Optimizing a nanobody against a prophage regulatory protein

The target is a prophage regulatory protein from unclassified Nitrosomonas, and the sequence shown may be only one domain of it.
Target sequence: MSLSTAVTPQHHQHTQPSERLLTIAEVAASVGFKSSSIYLKIQQGTFPKPLKIGTASRWRESEVQAWIKKQIQGGA
Starting nanobody, the first parent sequence: QVQLVESGGGLVQAGDSLRLSCAASGRTVIFYTMGWFRQAPGKERERVASINLIEGSTDYADSVKGRFTISRDNAKRTLYLQMNTLKPEDTAVYYCAAKTYMGKEYWGQGTQVTVSS

Predicted structure:
């Protein structure tokens, strides 16, 4: 990836094109748990809460990735 | 569905360099590790290089250390293998593979690399 030397700040949350929103199926595939287990972890405060877009739940890829990193680095 | 697609293979002469690419497409799945494997005719598939996408650590087979470099472009979700100082012994089909946190594996269909003397 090449970045130009003159970068204009863009801080619109909905305009961050490198951030993907994951469905529950994509989260499940990424972390290797069933959807029911993911929702239990959310209830217990041990997994990122989804964004609610109407009736749909979506997770930021970066938050799921950070969760994975904590599991590995924490060793527990 | 997640698909891994390799590109950049071809026919080169000994001593040449080649860069392989592996692009992930389809459903977004977060990979924990990715790697390159190769299989020459009549031989078992062997690991060439791997990278931990969370921590950034890399590992290489002894036969390619110092000549090959694995890397990843996070923004493009693309894995690379830079292959320098190629030898006829590097001739093989090269496969991209990825694993999720709990170990589900995804494999590409492979790209042929042929190194002539």
């Amino acid at each position: 990836m090449s970045l130009s030397t003159a970068v204009t700040p863009q801080h619109h949350q909905h305009t961050q094109p490198s951030e993907r929103l994951l469905t529950i199926a994509e989260v499940a595939a990424s972390v290797g748990f069933k959807s029911s287990s993911i929702y239990l972890k959310i209830q217990q405060g041990t997994f990122p809460k989804p964004l609610k877009i109407g009736t749909a739940s979506r997770w930021r890829e970066s938050e799921v990735q950070a969760w994975i990193k904590k599991q590995i680095q924490g060793g527990a | 569905q997640v698909q891994l697609v390799e590109s950049g293979g071809g026919l080169v002469q000994a001593g040449d360099s080649l860069r392989l690419s592996c692009a992930a497409s389809g459903r977004t799945v977060i990979f924990y590790t990715m790697g390159w494997f190769r299989q020459a005719p009549g031989k078992e598939r062997e690991r060439v290089a791997s990278i931990n996408l969370i921590e950034g650590s890399t590992d290489y087979a002894d036969s390619v250390k110092g000549r090959f470099t694995i890397s990843r472009d996070n923004a493009k979700r693309t894995l690379y293998l830079q292959m320098n100082t190629l030898k006829p012994e590097d001739t093989a089909v090269y496969y991209c593979a990825a694993k999720t946190y709990m170990g589900k594996e995804y494999w590409g269909q492979g790209t042929q690399v042929t190194v002539s003397s």
Every structure and every outcome described here is computed, not measured in a laboratory. Residues are numbered sequentially along each chain as shown, not by an antibody numbering scheme.

Problem: Ile30 sits in the binder's first CDR loop. What happens with phenylalanine in place of Ile30, a substitution that keeps the side chain greasy but makes it larger, flat and aromatic?

Solution: The substitution is predicted to be deleterious, so the parent sequence stays as it is. In the parent, Ile30 nestles among target residues Leu22, Ser30, Glu61, Val64, Gln65 and Ile68, and its backbone hydrogen-bonds to target Ser30. With phenylalanine the model finds no placement it can trust, so no new contacts can be read. A likely reason is size: a bulkier ring may not fit where isoleucine is so closely surrounded.

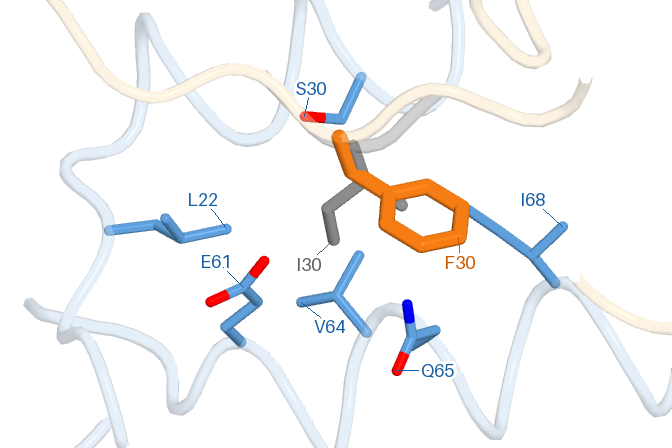
Phenylalanine in place of Ile30, with the old side chain in gray, the new one in orange and target residues Leu22, Ser30, Glu61, Val64, Gln65 and Ile68 in blue, the variant being laid onto the earlier pose. In every panel, a dashed line is a polar contact in that particular model; the text follows the consensus of the predictions, so the two can differ.

Problem: Thr100 lies in the third CDR loop. Does serine in place of Thr100, which keeps the hydroxyl and removes one methyl group, change the prediction?

Solution: It does, and the variant is inferior by the score; the parent sequence is retained. Thr100 touches only one target residue, Ser30, and the serine variant yields no dependable pose to compare with it. The lost methyl may matter, but so thin a contact does not really explain the result.

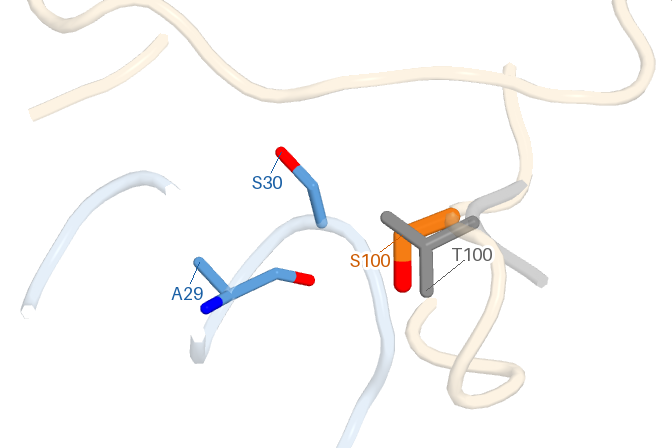
Serine in place of Thr100, laid onto the earlier pose, with target residues Ala29 and Ser30.

Problem: Return to position 30 in the unchanged parent. How does glutamine in place of Ile30 fare, now that a polar amide replaces a hydrocarbon side chain?

Solution: This variant is predicted to be harmful, and the parent is kept. Isoleucine's neighbours on the target include the greasy Leu22, Val64 and Ile68, and the model offers no reliable arrangement for glutamine among them. The plausible inference is polarity: an amide gains little from hydrophobic neighbours and pays a cost for leaving water.

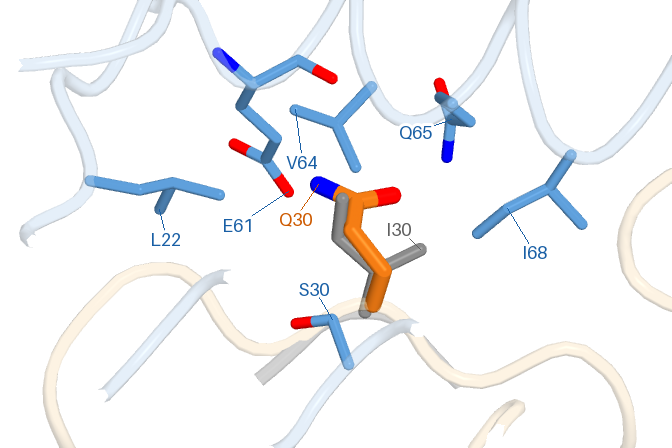
Glutamine in place of Ile30, laid onto the earlier pose, with target residues Leu22, Ser30, Glu61, Val64, Gln65 and Ile68.

Problem: Tyr101, also in the third CDR loop, carries a large aromatic ring ending in a hydroxyl. Can the smaller, polar asparagine stand in place of Tyr101?

Solution: By the score it is inferior, and the parent sequence does not change. Tyr101 spreads over target residues Val31, Ile68, Gln71 and Ile72, whereas the asparagine variant has no pose firm enough to interpret. Asparagine probably has too little hydrophobic surface to replace the ring against the valine and the two isoleucines.

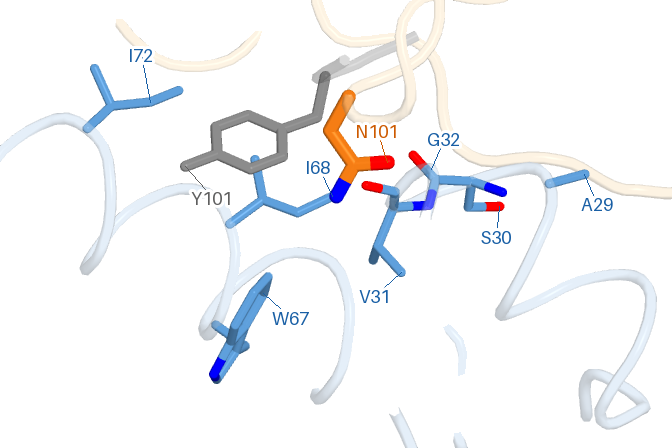
Asparagine in place of Tyr101, laid onto the earlier pose, with target residues Ala29, Ser30, Val31, Gly32, Trp67, Ile68 and Ile72.

Problem: Leucine has the same atoms as isoleucine, branched at a different point. Is leucine in place of Ile30 close enough?

Solution: The substitution is predicted to be deleterious, so Ile30 remains in the parent. Once again the model reaches no trustworthy pose, and the fate of the isoleucine's many contacts cannot be followed. Since size and greasiness are nearly unchanged, shape is the likeliest difference: this site may favor the branching of isoleucine in particular.

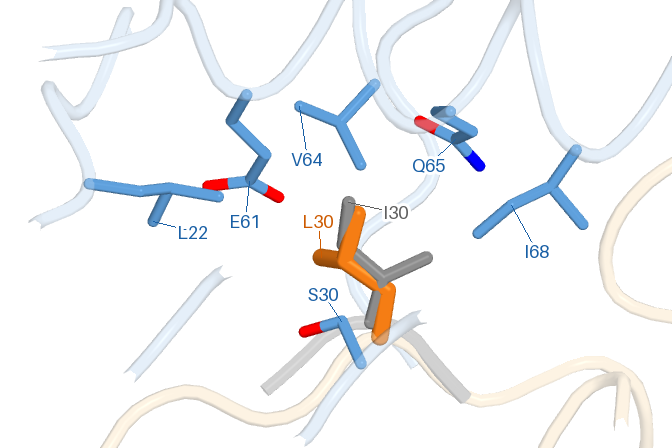
Leucine in place of Ile30, with target residues Leu22, Ser30, Glu61, Val64, Gln65 and Ile68.

Problem: Arg27 stands near the start of the first CDR loop, long and positively charged. What follows from tyrosine in place of Arg27, which gives up the charge for an aromatic ring?

Solution: The variant is predicted to be beneficial, and it becomes the new parent sequence. Arg27 rests against target Glu26; Tyr27 keeps that neighbour and adds target Ala25. Although arginine and glutamate carry opposite charges, the model shows no salt bridge between them, so little may be lost with the charge, while the ring can offer more hydrophobic surface to the alanine.

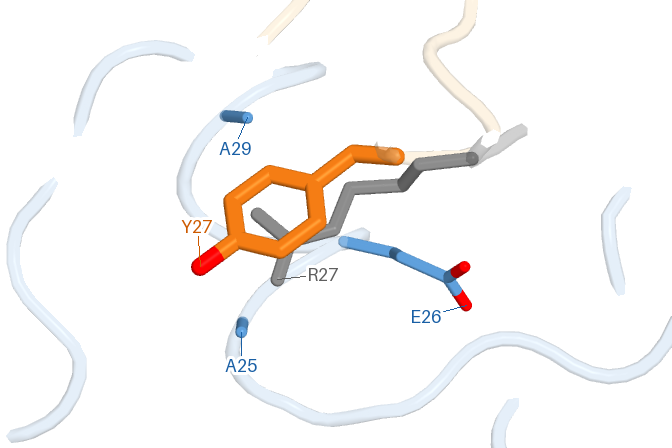
Tyrosine in place of Arg27, with target residues Ala25, Glu26 and Ala29.

Problem: The parent now carries Tyr27. Met102, near the end of the third CDR loop, is long, flexible and greasy. How does isoleucine in place of Met102 compare, being equally greasy but shorter and stiffer?

Solution: It is inferior by the score, and the parent with Tyr27 and Met102 stands. Met102 meets target residues Val31, Gly32 and Phe33; Ile102 keeps the first two and loses the phenylalanine, while the binder's whole pose shifts. The shorter side chain may simply reach less far, though the shift makes a single cause hard to isolate.

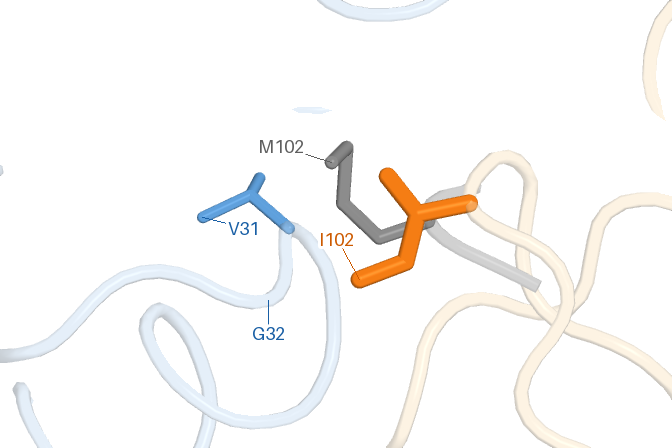
Isoleucine in place of Met102, with the old binder laid onto the new pose and target residues Val31 and Gly32.

Problem: Position 27 is now tyrosine. What does methionine in place of Tyr27 do, exchanging the ring for a flexible, unbranched side chain?

Solution: The substitution is predicted to be helpful, and Met27 enters the parent sequence. The contacts do not say why, for both side chains lie against the same target residues, Ala25 and Glu26. One may infer only that an aromatic ring is not required here and that a flexible greasy chain serves at least as well.

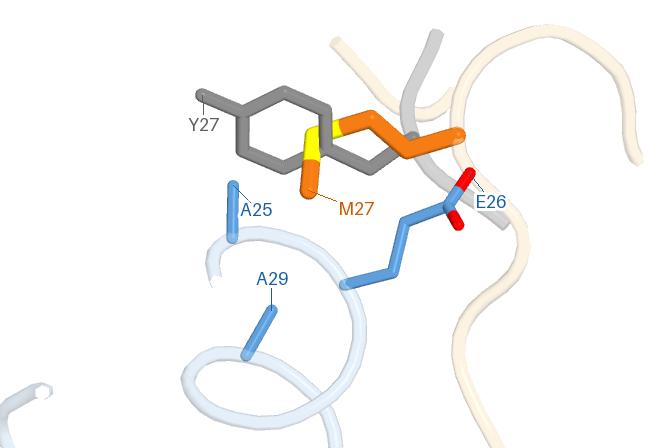
Methionine in place of Tyr27, with target residues Ala25, Glu26 and Ala29.

Problem: With Met27 in the parent, consider Met102 again. What is the effect of arginine in place of Met102, similar in reach but positively charged?

Solution: The variant is far inferior by the score, and Met102 stays. In this parent Met102 touches only target Gly32, and the arginine variant gives no pose that can be relied on. Arginine does bring a charge that must be kept satisfied, but one lost contact with a glycine does not account for so large a drop.

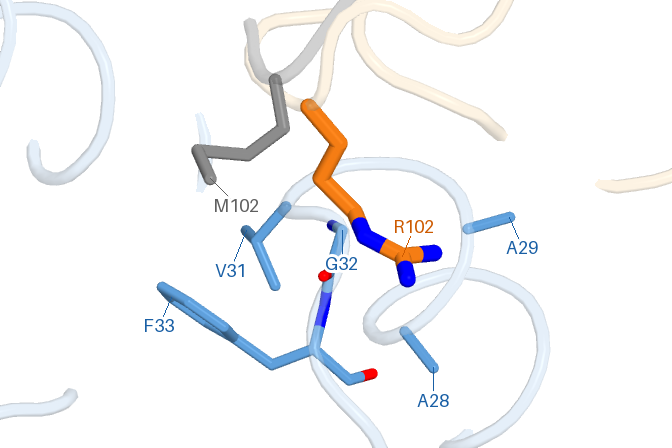
Arginine in place of Met102, laid onto the earlier pose, with target residues Ala28, Ala29, Val31, Gly32 and Phe33.

Problem: Ile54 belongs to the second CDR loop. Will the loop accept proline in place of Ile54, a residue whose ring closes back onto the backbone?

Solution: It is predicted to be strongly harmful, and the parent sequence is unchanged. Ile54 leans on target Lys69 in this parent, and with proline the model commits to no clear pose. Proline is rigid and has no backbone N-H to give to a hydrogen bond, so the loop itself may be disturbed, beyond any loss of side-chain contact.

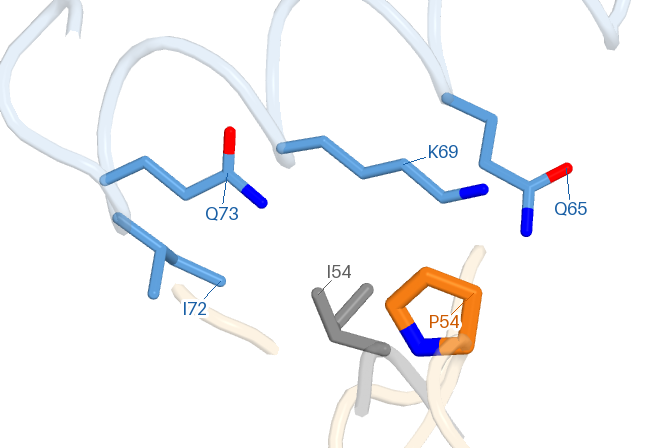
Proline in place of Ile54, laid onto the earlier pose, with target residues Gln65, Lys69, Ile72 and Gln73.

Problem: At the same position, what does phenylalanine in place of Ile54 bring, being larger, aromatic and still hydrophobic?

Solution: The substitution is predicted to be highly beneficial, and Phe54 joins the parent. Where Ile54 met only target Lys69, Phe54 meets Gln65, Ile68 and Lys69. Elsewhere, the binder's Tyr101 gains target residues Val31 and Trp67. The broader ring probably covers more of the target's surface, and the gains at Tyr101 may contribute too.

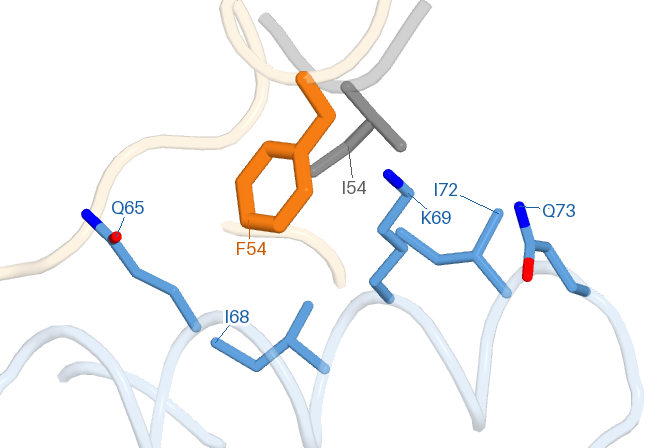
Phenylalanine in place of Ile54, with target residues Gln65, Ile68, Lys69, Ile72 and Gln73.

Problem: If one aromatic ring can sit here, can a larger one? Consider tryptophan in place of Phe54.

Solution: The variant is inferior by the score, and the parent keeps Phe54. Yet Trp54 touches the same three target residues as Phe54: Gln65, Ile68 and Lys69. The contact list therefore does not explain the loss; the extra bulk may fit less comfortably, but that is only a guess.

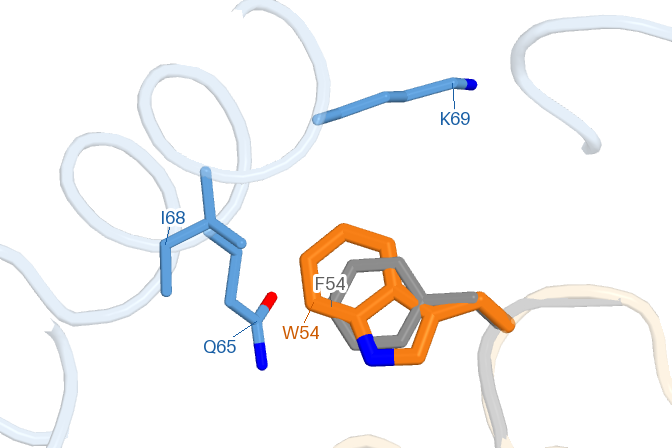
Tryptophan in place of Phe54, with the old binder laid onto the new pose and target residues Gln65, Ile68 and Lys69.

Problem: The parent now has Met27 and Phe54. What is the outcome of arginine in place of Met102 in this sequence?

Solution: Here it is predicted to be beneficial, and Arg102 is carried into the parent. Met102 touches target Gly32 alone; the side chain of Arg102 hydrogen-bonds to the backbone of Gly32 and also lies against Phe33. That polar bond is a likely source of the gain. The same substitution was strongly harmful in the parent with Ile54, and residue 54 is the only difference between those two parents. The benefit thus seems to depend on Phe54, although the contacts do not show how.

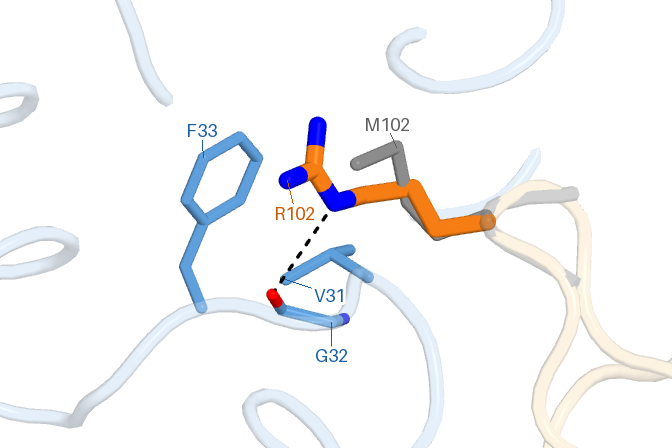
Arginine in place of Met102 in the parent with Phe54, with target residues Val31, Gly32 and Phe33.

Problem: What happens at position 54 when the ring is removed altogether, with asparagine in place of Phe54?

Solution: This is predicted to be severely deleterious, so Phe54 remains. In the current parent Phe54 covers target residues Ile68 and Lys69, and the asparagine variant has no pose worth reading. Small and polar, asparagine probably cannot supply the hydrophobic surface that phenylalanine provides.

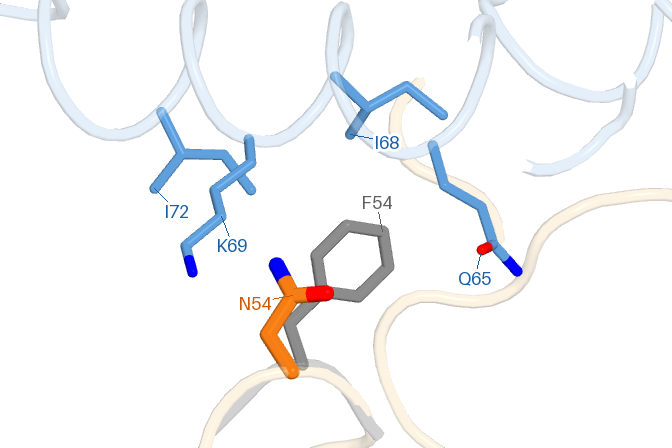
Asparagine in place of Phe54, laid onto the earlier pose, with target residues Gln65, Ile68, Lys69 and Ile72.

Problem: Histidine is also aromatic, but smaller and more polar than tyrosine. Is histidine in place of Tyr101 an adequate substitute?

Solution: By the score it is far inferior, and the parent holds. Tyr101 spans target residues Val31, Trp67, Ile68, Gln71 and Ile72; His101 keeps no lasting contact with the target. The pose shifts as well: Met27 loses target Ala25, and Thr28 loses both its hydrogen bond to target Arg20 and its packing there. An aromatic ring alone is evidently not enough in the model, perhaps because this one is smaller and more polar.

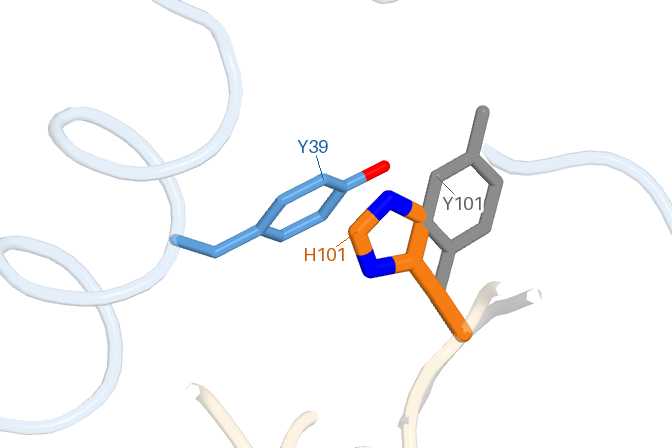
Histidine in place of Tyr101, with the old binder laid onto the new pose and target residue Tyr39.

Problem: Thr100 has so far been exchanged only for something smaller. What about tryptophan in place of Thr100, a very large aromatic side chain?

Solution: The substitution is predicted to be very harmful, and the parent sequence stands. Thr100 makes only slight contact with target residues Ala29 and Ser30, and the tryptophan variant gives no confident placement. There may be no room for such bulk beside them.

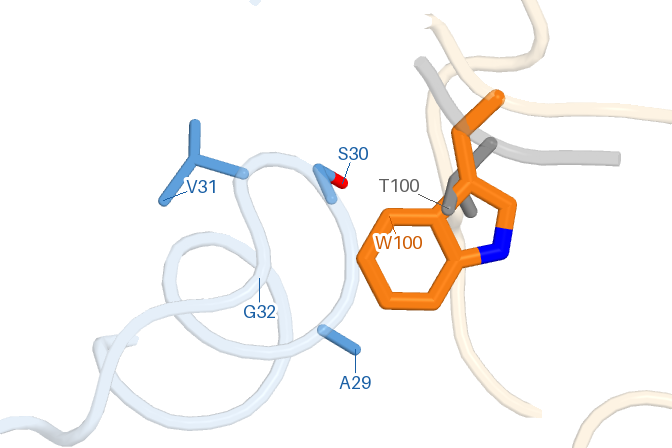
Tryptophan in place of Thr100, with target residues Ala29, Ser30, Val31 and Gly32.

The best design is therefore the last parent sequence, which differs from the start by Met27, Phe54 and Arg102. It is predicted to be far superior to the starting nanobody, and its modelled interface is a confident one.
Final sequence: QVQLVESGGGLVQAGDSLRLSCAASGMTVIFYTMGWFRQAPGKERERVASINLFEGSTDYADSVKGRFTISRDNAKRTLYLQMNTLKPEDTAVYYCAAKTYRGKEYWGQGTQVTVSS

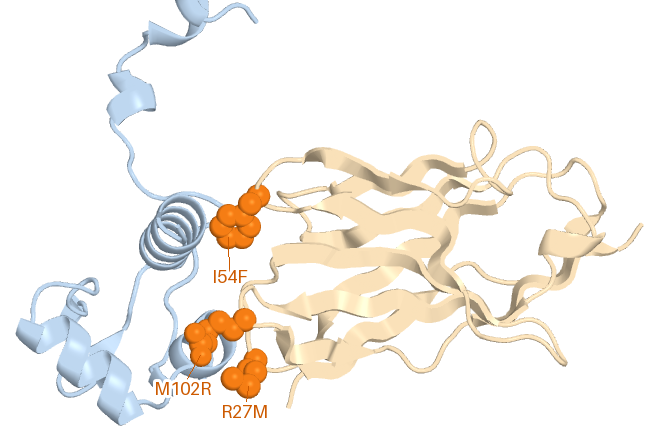
The whole final complex, with the target in pale blue, the binder in pale orange and the side chains that differ from the start, at positions 27, 54 and 102, as orange spheres.

What, then, do the predictions favor in a binder for this target? Above all, they favor hydrophobic side chains of well-matched shape against the target's helices. At position 30 that means isoleucine: phenylalanine, glutamine and leucine are all predicted to be worse. At position 101 it means tyrosine, whose broad ring lies across Val31, Trp67, Ile68, Gln71 and Ile72 of the target; asparagine and histidine both fall short. At position 54 phenylalanine is preferred over isoleucine, tryptophan, asparagine and proline, so the site rewards an aromatic ring, but not the largest one.

The edges of the interface are subtler. Position 27, beside target residues Ala25 and Glu26, favors methionine over tyrosine and tyrosine over arginine, which suggests that greasy contact counts for more there than a charge. Position 102 favors arginine, bonded to the backbone of target Gly32, but only when Phe54 is present; with Ile54 in place, the same arginine is predicted to be harmful. Position 100 is best left as threonine, since both a smaller and a much larger residue are disfavored, even though its own contacts are slight.

Some contacts in the final model were never varied, so their worth is inferred from the structure alone. Arg77 of the binder forms a salt bridge with target Glu61 and hydrogen-bonds to the backbone of target Ser18, though it also lies near the like-charged Arg20. Thr28 hydrogen-bonds to Arg20 through its side chain and to Glu26 through its backbone. These seem sensible to keep. What the predictions advise against is putting small polar residues at positions 54 and 101, proline at position 54, or added bulk at positions 30 and 100.